Design review of an antibody Fv against an actinomycete cupin

The target was a cupin type-2 domain-containing protein from Actinomycetes, possibly a single domain of it: MDIRRLEHENLTRAYGLDMKLLYPWDGMTAPFRGAWCVLRPGDASVAHAHHEHEIFIGMSGRAAVVAGGRRHEFAAGDIVFLRPGIEHHLFNDPRHGEDFAYYAIWWDQAMSAEFVAHETGEAGPA

The starting binder was this antibody Fv: VH: QVQLVQSGAEVKKPGASVKVSCKAFGYTFTIHYMHWVRQAPGQGLEWVGWIHPKSGDTNYAQKFQGRVTMTRDTSISTAYMELSRLRSDDTAVYYCARGNIDSAALDIWGQGTMVTVSS VL: DIQMTQSPSSVSASVGDRVTIACRASESIYDSLNWYQQRPGKAPQLLIYAADYLQSGVPSRFSGSGSGTDFTLTINSLQPEDFATYYCQQLYSRTRTFGGGTKLEIK

A model of the two together, with the target as the first chain:
Amino acid sequence: MDIRRLEHENLTRAYGLDMKLLYPWDGMTAPFRGAWCVLRPGDASVAHAHHEHEIFIGMSGRAAVVAGGRRHEFAAGDIVFLRPGIEHHLFNDPRHGEDFAYYAIWWDQAMSAEFVAHETGEAGPA
Amino acid sequence: QVQLVQSGAEVKKPGASVKVSCKAFGYTFTIHYMHWVRQAPGQGLEWVGWIHPKSGDTNYAQKFQGRVTMTRDTSISTAYMELSRLRSDDTAVYYCARGNIDSAALDIWGQGTMVTVSS
Amino acid sequence: DIQMTQSPSSVSASVGDRVTIACRASESIYDSLNWYQQRPGKAPQLLIYAADYLQSGVPSRFSGSGSGTDFTLTINSLQPEDFATYYCQQLYSRTRTFGGGTKLEIK
């Protein structure tokens, strides 16, 4: 069993927010990728669209998720499902006065195939 | 009063570059996106791209990829669009428009900048 | 890119008429559609966002409807100031696209 905790001092600034990728995570493989994500008060993630399926899981605080031009509140305990190709971003209104933390998990068919190949021992020397 | 004020009209020759500015007033420049949209005489609206003023990240329509560069100066709340290797069919009014952070809608527009490309 | 087709390209109507303008997307954009009005010689103005939300300050005679691929802008009781060109815009994907526009002429 391996336990990881969000440590704000170990985050990297990217895409308009502070984040830490889940990989490399020693001894763990998964059919998905993921990141710890933190939006400071006044931060907005950079709007983008991608082919991967994605979910966000709210951990603490509150923010807005804006997807396809529609704004929704997104708070701790909420789960957001994003369709492939939809442009989205998050915004933590500075008046909230606290960080918004969430997990992002994303996947596609290529990641699933890579995981299966790894787990079955089919990956040979390059 | 929320408004966007653009630089004045430009006349250019084919092969030149043009840089249009857009100064924001009355809102926090770094919160919202800045879009550029053009309109050739008698034609419809054509999206050029956007810039995220806080990060500097950009997203361009494929038609303009490699010819357009969007930048900003957050200290003076000003966005810029530069279009290079101009052609006569680049003759258009170029608008900046604020992409509202909550709706992604273009809710505030500049007055437009006419760019004329003629030999 | 997602293509947006507007129809009709132009329409003539009388003050007080009800006018509808159609916009069709080449694939589902759900409710990710905005409407803009452009009066002659002016910059465009936002009318409707997210298919059916009226922008602040826009008269209630304007309304939007639709989802998926088919959308409609309706003007109830047409006024002289509604002489303009109307554009739809999708924002579902990374690349924004506008419809070709519908020019509304008042008889």

Residues are numbered sequentially along each chain, and binder residues are marked VH or VL. All structures and binding changes here came from computational prediction, and none was measured.

The site was made mostly of loops. VH Tyr33 and Trp50 lay against the target loop from Ser45 to Ala47, while VH Ile31 and Ile101 met the target's Phe91. VL covered the target's Gly68 and the stretch from Arg83 to Glu87. Salt bridges joined VH Lys54, VH Asp102, VL Asp31 and VL Arg96 to the target's Asp43, Arg71, Arg70 and Glu87, respectively. Each candidate was built on and compared with the reference, the best design up to that point.

The first candidate carried VH D102A in CDR-H3, where the aspartate had rested against the target's Arg71 in a salt bridge. According to the prediction, this variant bound far worse than the reference, and it was dropped. It could not be placed on the target with confidence. Alanine has neither the charge nor the reach of aspartate, so loss of the ion pair was a likely cause.

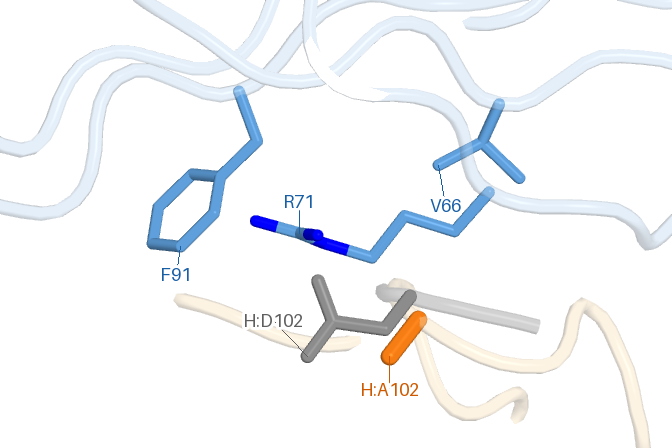
VH D102A is laid onto the reference pose, with the old side chain in gray, the new one in orange and the target's Val66, Arg71 and Phe91 in blue. Each close-up shows one of several predicted models, with close polar atoms joined by dashes; the text follows the consensus of the predictions, so the two can differ.

VH I101H changed the neighboring isoleucine, which had packed against the target's His89 and Phe91 and hydrogen-bonded to His89 through its backbone. The swap gave much looser predicted binding and was discarded. No reliable pose emerged. A flat, polar ring may have been a poor substitute for a branched hydrocarbon on this patch.

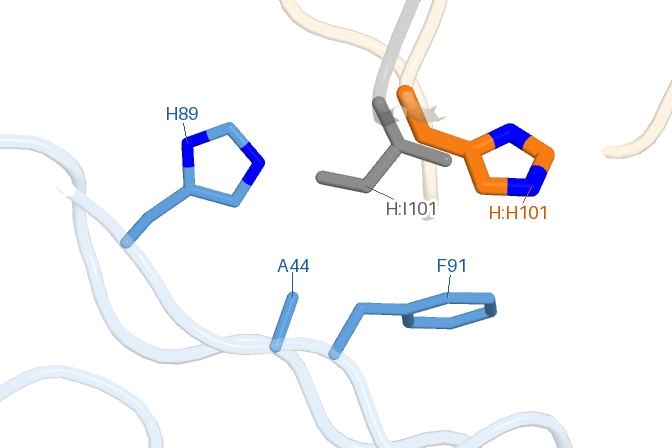
VH I101H is overlaid on the reference pose beside the target's Ala44, His89 and Phe91.

VL Y30W/A50Q altered two loops. Tyr30 in CDR-L1 had leaned on the target's Arg83, and the backbone of Ala50 in CDR-L2 had hydrogen-bonded to the target's Arg70. With both swaps in place, modelled binding was far weaker, and neither was kept. The binding geometry was uncertain. Both added bulk, so crowding was plausible, but their effects could not be separated.

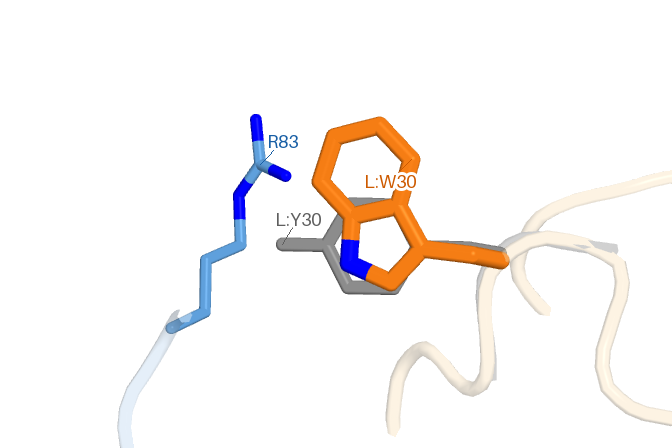
VL Y30W is shown with the target's Arg83.

VH I101Y put tyrosine in place of the isoleucine lying on the target's His89 and Phe91. The prediction marked it as probably a much worse binder, so isoleucine stayed. Again there was no dependable pose. Together with the histidine result, this suggested that the position had trouble accommodating an aromatic ring.

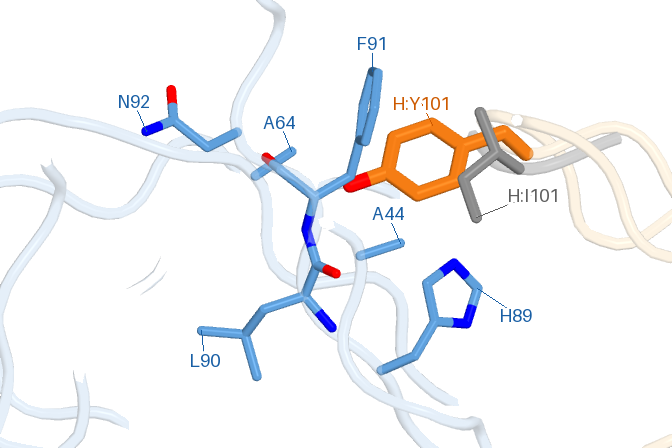
VH I101Y is laid onto the reference pose among target residues including Ala44, His89 and Phe91.

VH D102L/A104L replaced the partner of the target's Arg71 and a CDR-H3 alanine that had only grazed the target's Val66 and Gly69. The candidate was predicted to bind worse than the reference and was set aside. Its placement was unresolved, but removal of the negative charge again offered a possible reason. Nothing showed why the penalty was milder than for VH D102A.

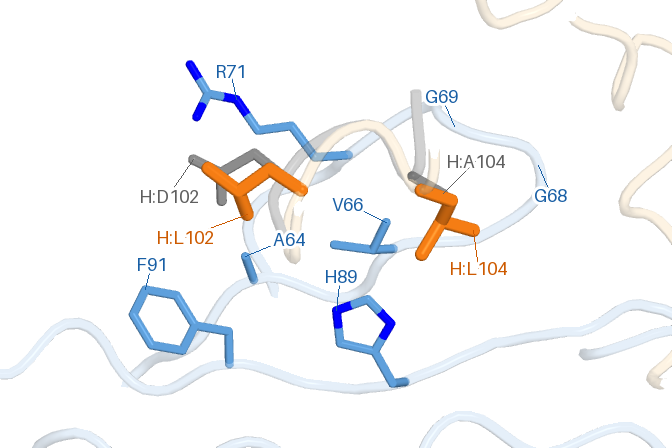
VH D102L/A104L is shown with target residues including Val66, Gly69 and Arg71.

VH S55T added a methyl group to a CDR-H2 serine that had scarcely reached the target's Val46. The swap brought tighter predicted binding, and this candidate became the reference. Threonine packed against Val46, plausibly because the methyl supplied nonpolar surface. VH His52 also gained a hydrogen bond to the backbone of the target's Ala44, and VH Ile101 settled against that alanine, while VL Tyr92 lost its hydrogen bond to the backbone of the target's Pro84.

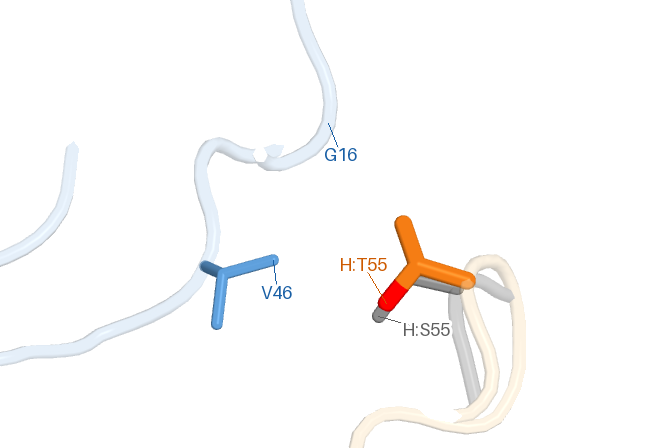
VH S55T appears beside the target's Gly16 and Val46.

VL Y53T/L91N replaced a CDR-L2 tyrosine that by now only brushed the target's Arg70 and a CDR-L3 leucine that had covered the target's Gly68 and Gly69. With these swaps in place, computed binding was weaker, and the reference stood. VL Thr53 remained marginal and VL Asn91 made only glancing contacts, although VL Tyr92 picked up the target's Gly85. Losing leucine's nonpolar cover over the glycines may have mattered, but neither swap was tried alone.

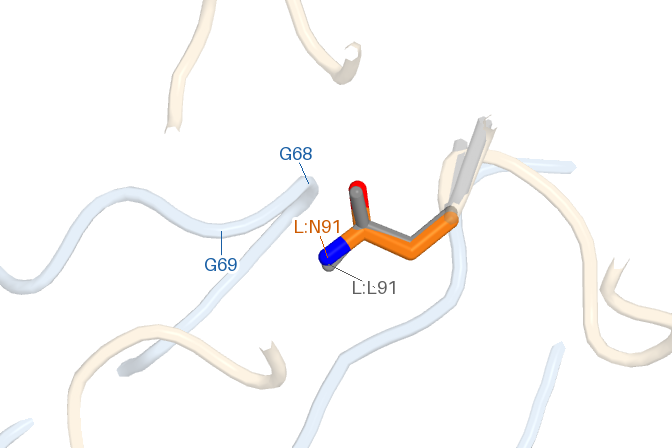
VL L91N is shown next to the target's Gly68 and Gly69.

VH S103L enlarged a CDR-H3 serine that had made only faint contact with the target's Gly69. The prediction pointed to a much poorer binder, and serine was retained. The variant had no well-defined pose. Leucine may have crowded the interface or reshaped the loop, but the contacts did not explain so large a loss.

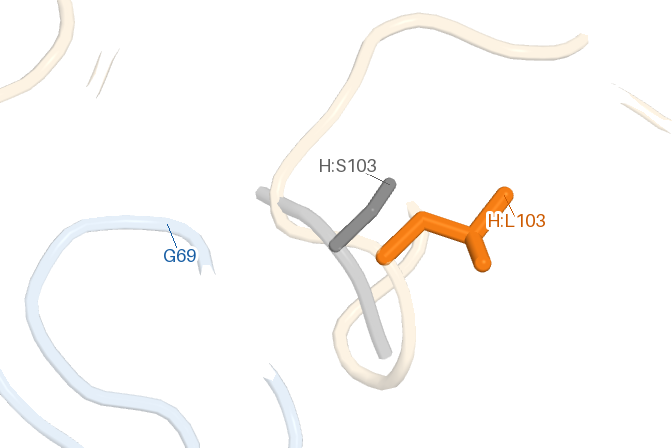
VH S103L is shown near the target's Gly69.

VH I31V shortened the CDR-H1 residue resting on the target's Phe91. The variant was predicted to bind about as well as the reference and was not carried forward. Valine still met Phe91, suggesting that the smaller hydrocarbon was enough to hold that contact. New contacts from VL Tyr53 to the target's Arg70, and from VL Tyr92 to the target's Pro84 and Gly85, brought no clear net benefit.

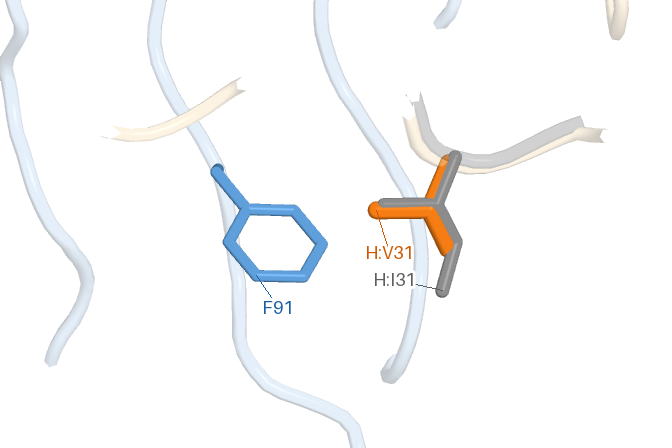
VH I31V is drawn with the target's Phe91.

VL Y30K replaced a tyrosine that, in this reference, both lay against the target's Arg83 and hydrogen-bonded to it. Introducing lysine gave far looser predicted binding, and it was rejected. No trustworthy pose was found. Its positive charge may have repelled the arginine, and like the earlier tryptophan it lacked tyrosine's shape and hydroxyl.

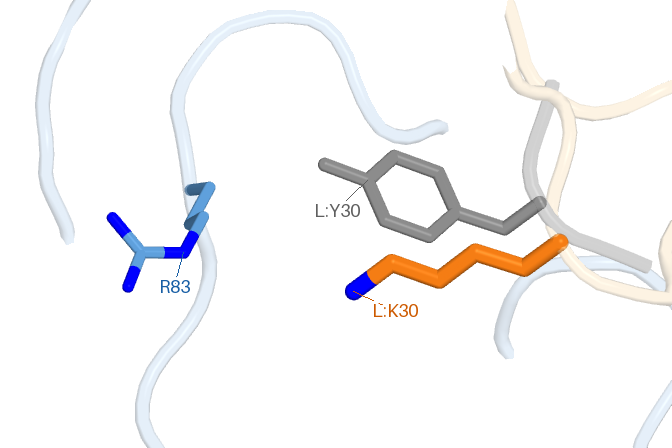
VL Y30K appears beside the target's Arg83.

VH H52F exchanged a CDR-H2 histidine that had touched the target's Val46 and hydrogen-bonded to the backbone of its Ala44. With phenylalanine in place, modelled binding was about the same, so histidine stayed. The new ring lay against both residues, perhaps making up for the lost hydrogen bond. VH Lys54 and VL Tyr92 also gained hydrogen bonds to the target backbone at Gly42 and Pro84, respectively.

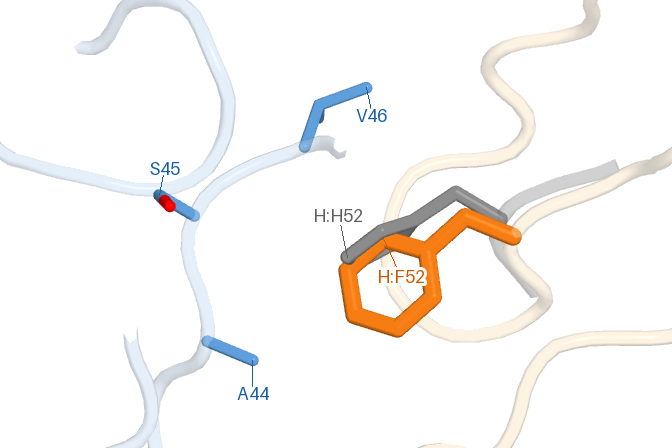
VH H52F is shown with the target's Ala44, Ser45 and Val46.

VH I101V/VL Y92I changed both CDR3 loops. The isoleucine had contacted the target's Ala44, His89 and Phe91, while the tyrosine had rested on the target's Ile86 and shared a backbone hydrogen bond with its Glu87. The prediction rated this a much worse binder, and both swaps were dropped. The pose was indeterminate. Smaller side chains could have left gaps at either position, so neither could be singled out.

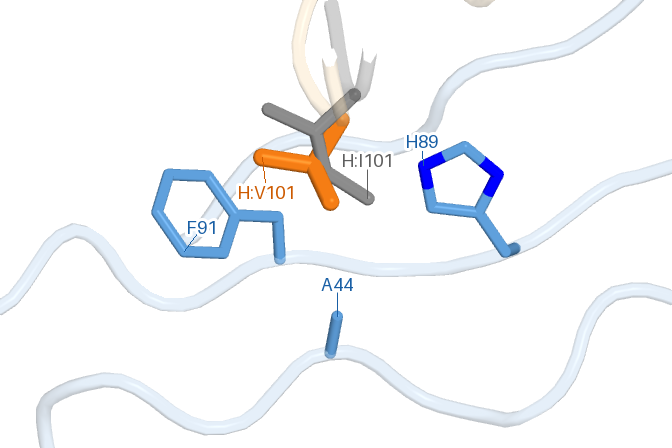
VH I101V is drawn with the target's Ala44, His89 and Phe91.

VH I101H was then tried on the reference containing VH Thr55, where the isoleucine touched the target's Ala44 as well as His89 and Phe91. It was again predicted to bind far worse, lacked a credible pose and was discarded. The CDR-H2 change apparently had not made a polar ring acceptable here.

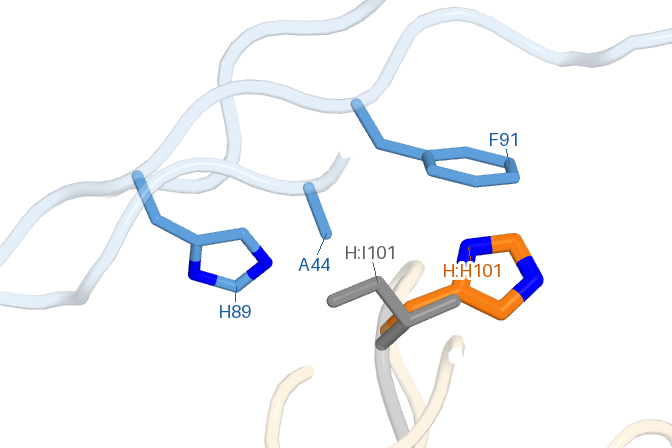
VH I101H is overlaid on the reference pose with the target's Ala44, His89 and Phe91.

VL Y53E put glutamate where tyrosine had only skimmed the target's Arg70. Predicted binding tightened, and this candidate became the reference. Glutamate formed a salt bridge with Arg70, the likely source of the gain, as neither tyrosine nor the earlier threonine offered a negative charge. VL Ala50 regained its backbone hydrogen bond to that arginine, and VL Tyr92 its bond to the target's Pro84.

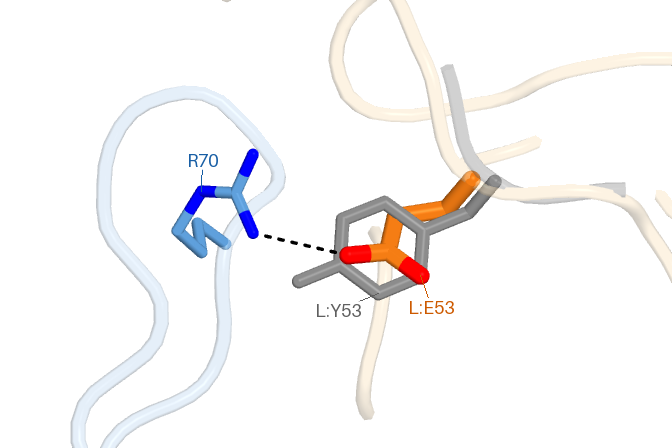
VL Y53E is shown beside the target's Arg70.

VH I31F/VL R94S replaced the isoleucine on the target's Phe91 and a CDR-L3 arginine that had hardly reached the target's Ala49 and Glu87. With both in place, computed binding was stronger, and the pair entered the reference. Phenylalanine spanned the target's Gly42, Phe91 and Pro94, while serine stayed peripheral and VH Ile101 lost contact with the target's Ala44. The ring's broader packing was a plausible reason, though removing the arginine could also have contributed.

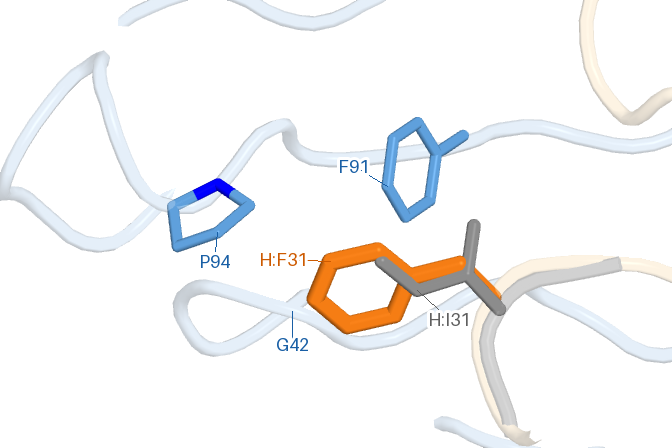
VH I31F appears with the target's Gly42, Phe91 and Pro94.

VH K54H changed the CDR-H2 lysine that had formed a salt bridge with the target's Asp43 and a hydrogen bond to the backbone of its Gly42. The prediction marked it as probably a worse binder, and lysine was kept. Histidine hydrogen-bonded to the target's Arg13 but lost both earlier contacts, likely because it is shorter and mostly uncharged.

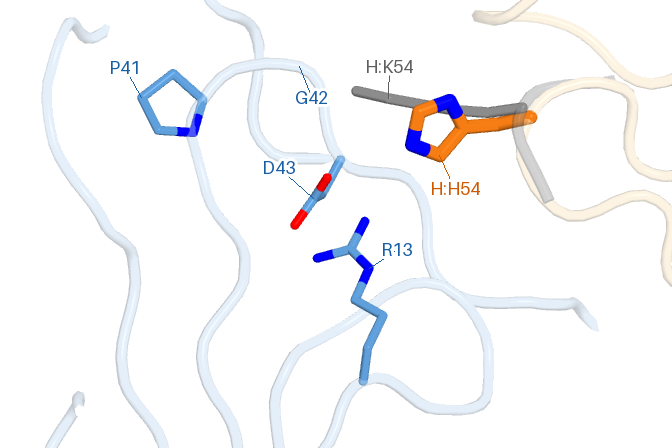
VH K54H is shown with the target's Arg13, Pro41, Gly42 and Asp43.

The best design overall carried VH I31F/S55T and VL Y53E/R94S. It was predicted to bind far better than the starting Fv, with moderate confidence in its interface: VH: QVQLVQSGAEVKKPGASVKVSCKAFGYTFTFHYMHWVRQAPGQGLEWVGWIHPKTGDTNYAQKFQGRVTMTRDTSISTAYMELSRLRSDDTAVYYCARGNIDSAALDIWGQGTMVTVSS VL: DIQMTQSPSSVSASVGDRVTIACRASESIYDSLNWYQQRPGKAPQLLIYAADELQSGVPSRFSGSGSGTDFTLTINSLQPEDFATYYCQQLYSSTRTFGGGTKLEIK

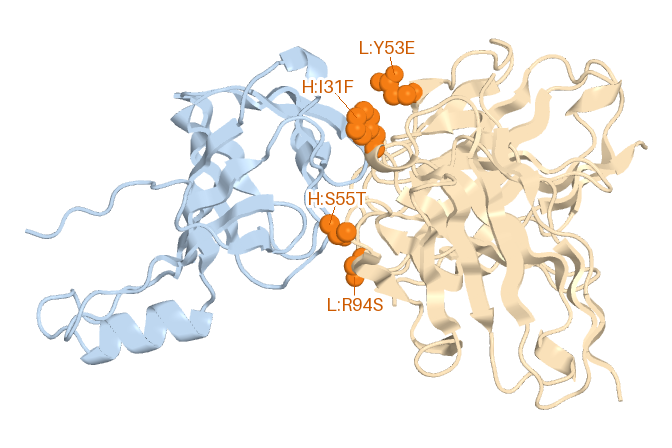
The final complex is shown with the target in pale blue, the binder in pale orange and the side chains that differ from the start as orange spheres.

The predictions favored matching the target's charges: aspartate at VH 102 for Arg71, lysine at VH 54 for Asp43, and glutamate at VL 53 for Arg70, which also paired with VL Asp31 and Asp52 in the final model. Around the target's Phe91, they favored isoleucine at VH 101 and a hydrophobic residue at VH 31, where phenylalanine did best in combination with VL Ser94. Threonine was preferred to serine at VH 55, although its contact with the target's Val46 was no longer prominent at the end, and VH 52 accepted histidine or phenylalanine. VH Tyr33, VH Trp50 and VL Arg96 made contacts in both the starting and final models but were never varied.

The predictions disfavored rings at VH 101, leucine at VH 103, lysine at VL 30 facing the target's Arg83, and loss of charge at VH 54 or 102. They supported keeping VL Tyr30 and, on the less direct evidence of paired swaps, VL Leu91 over the target's Gly68 and VL Tyr92 against its Ile86.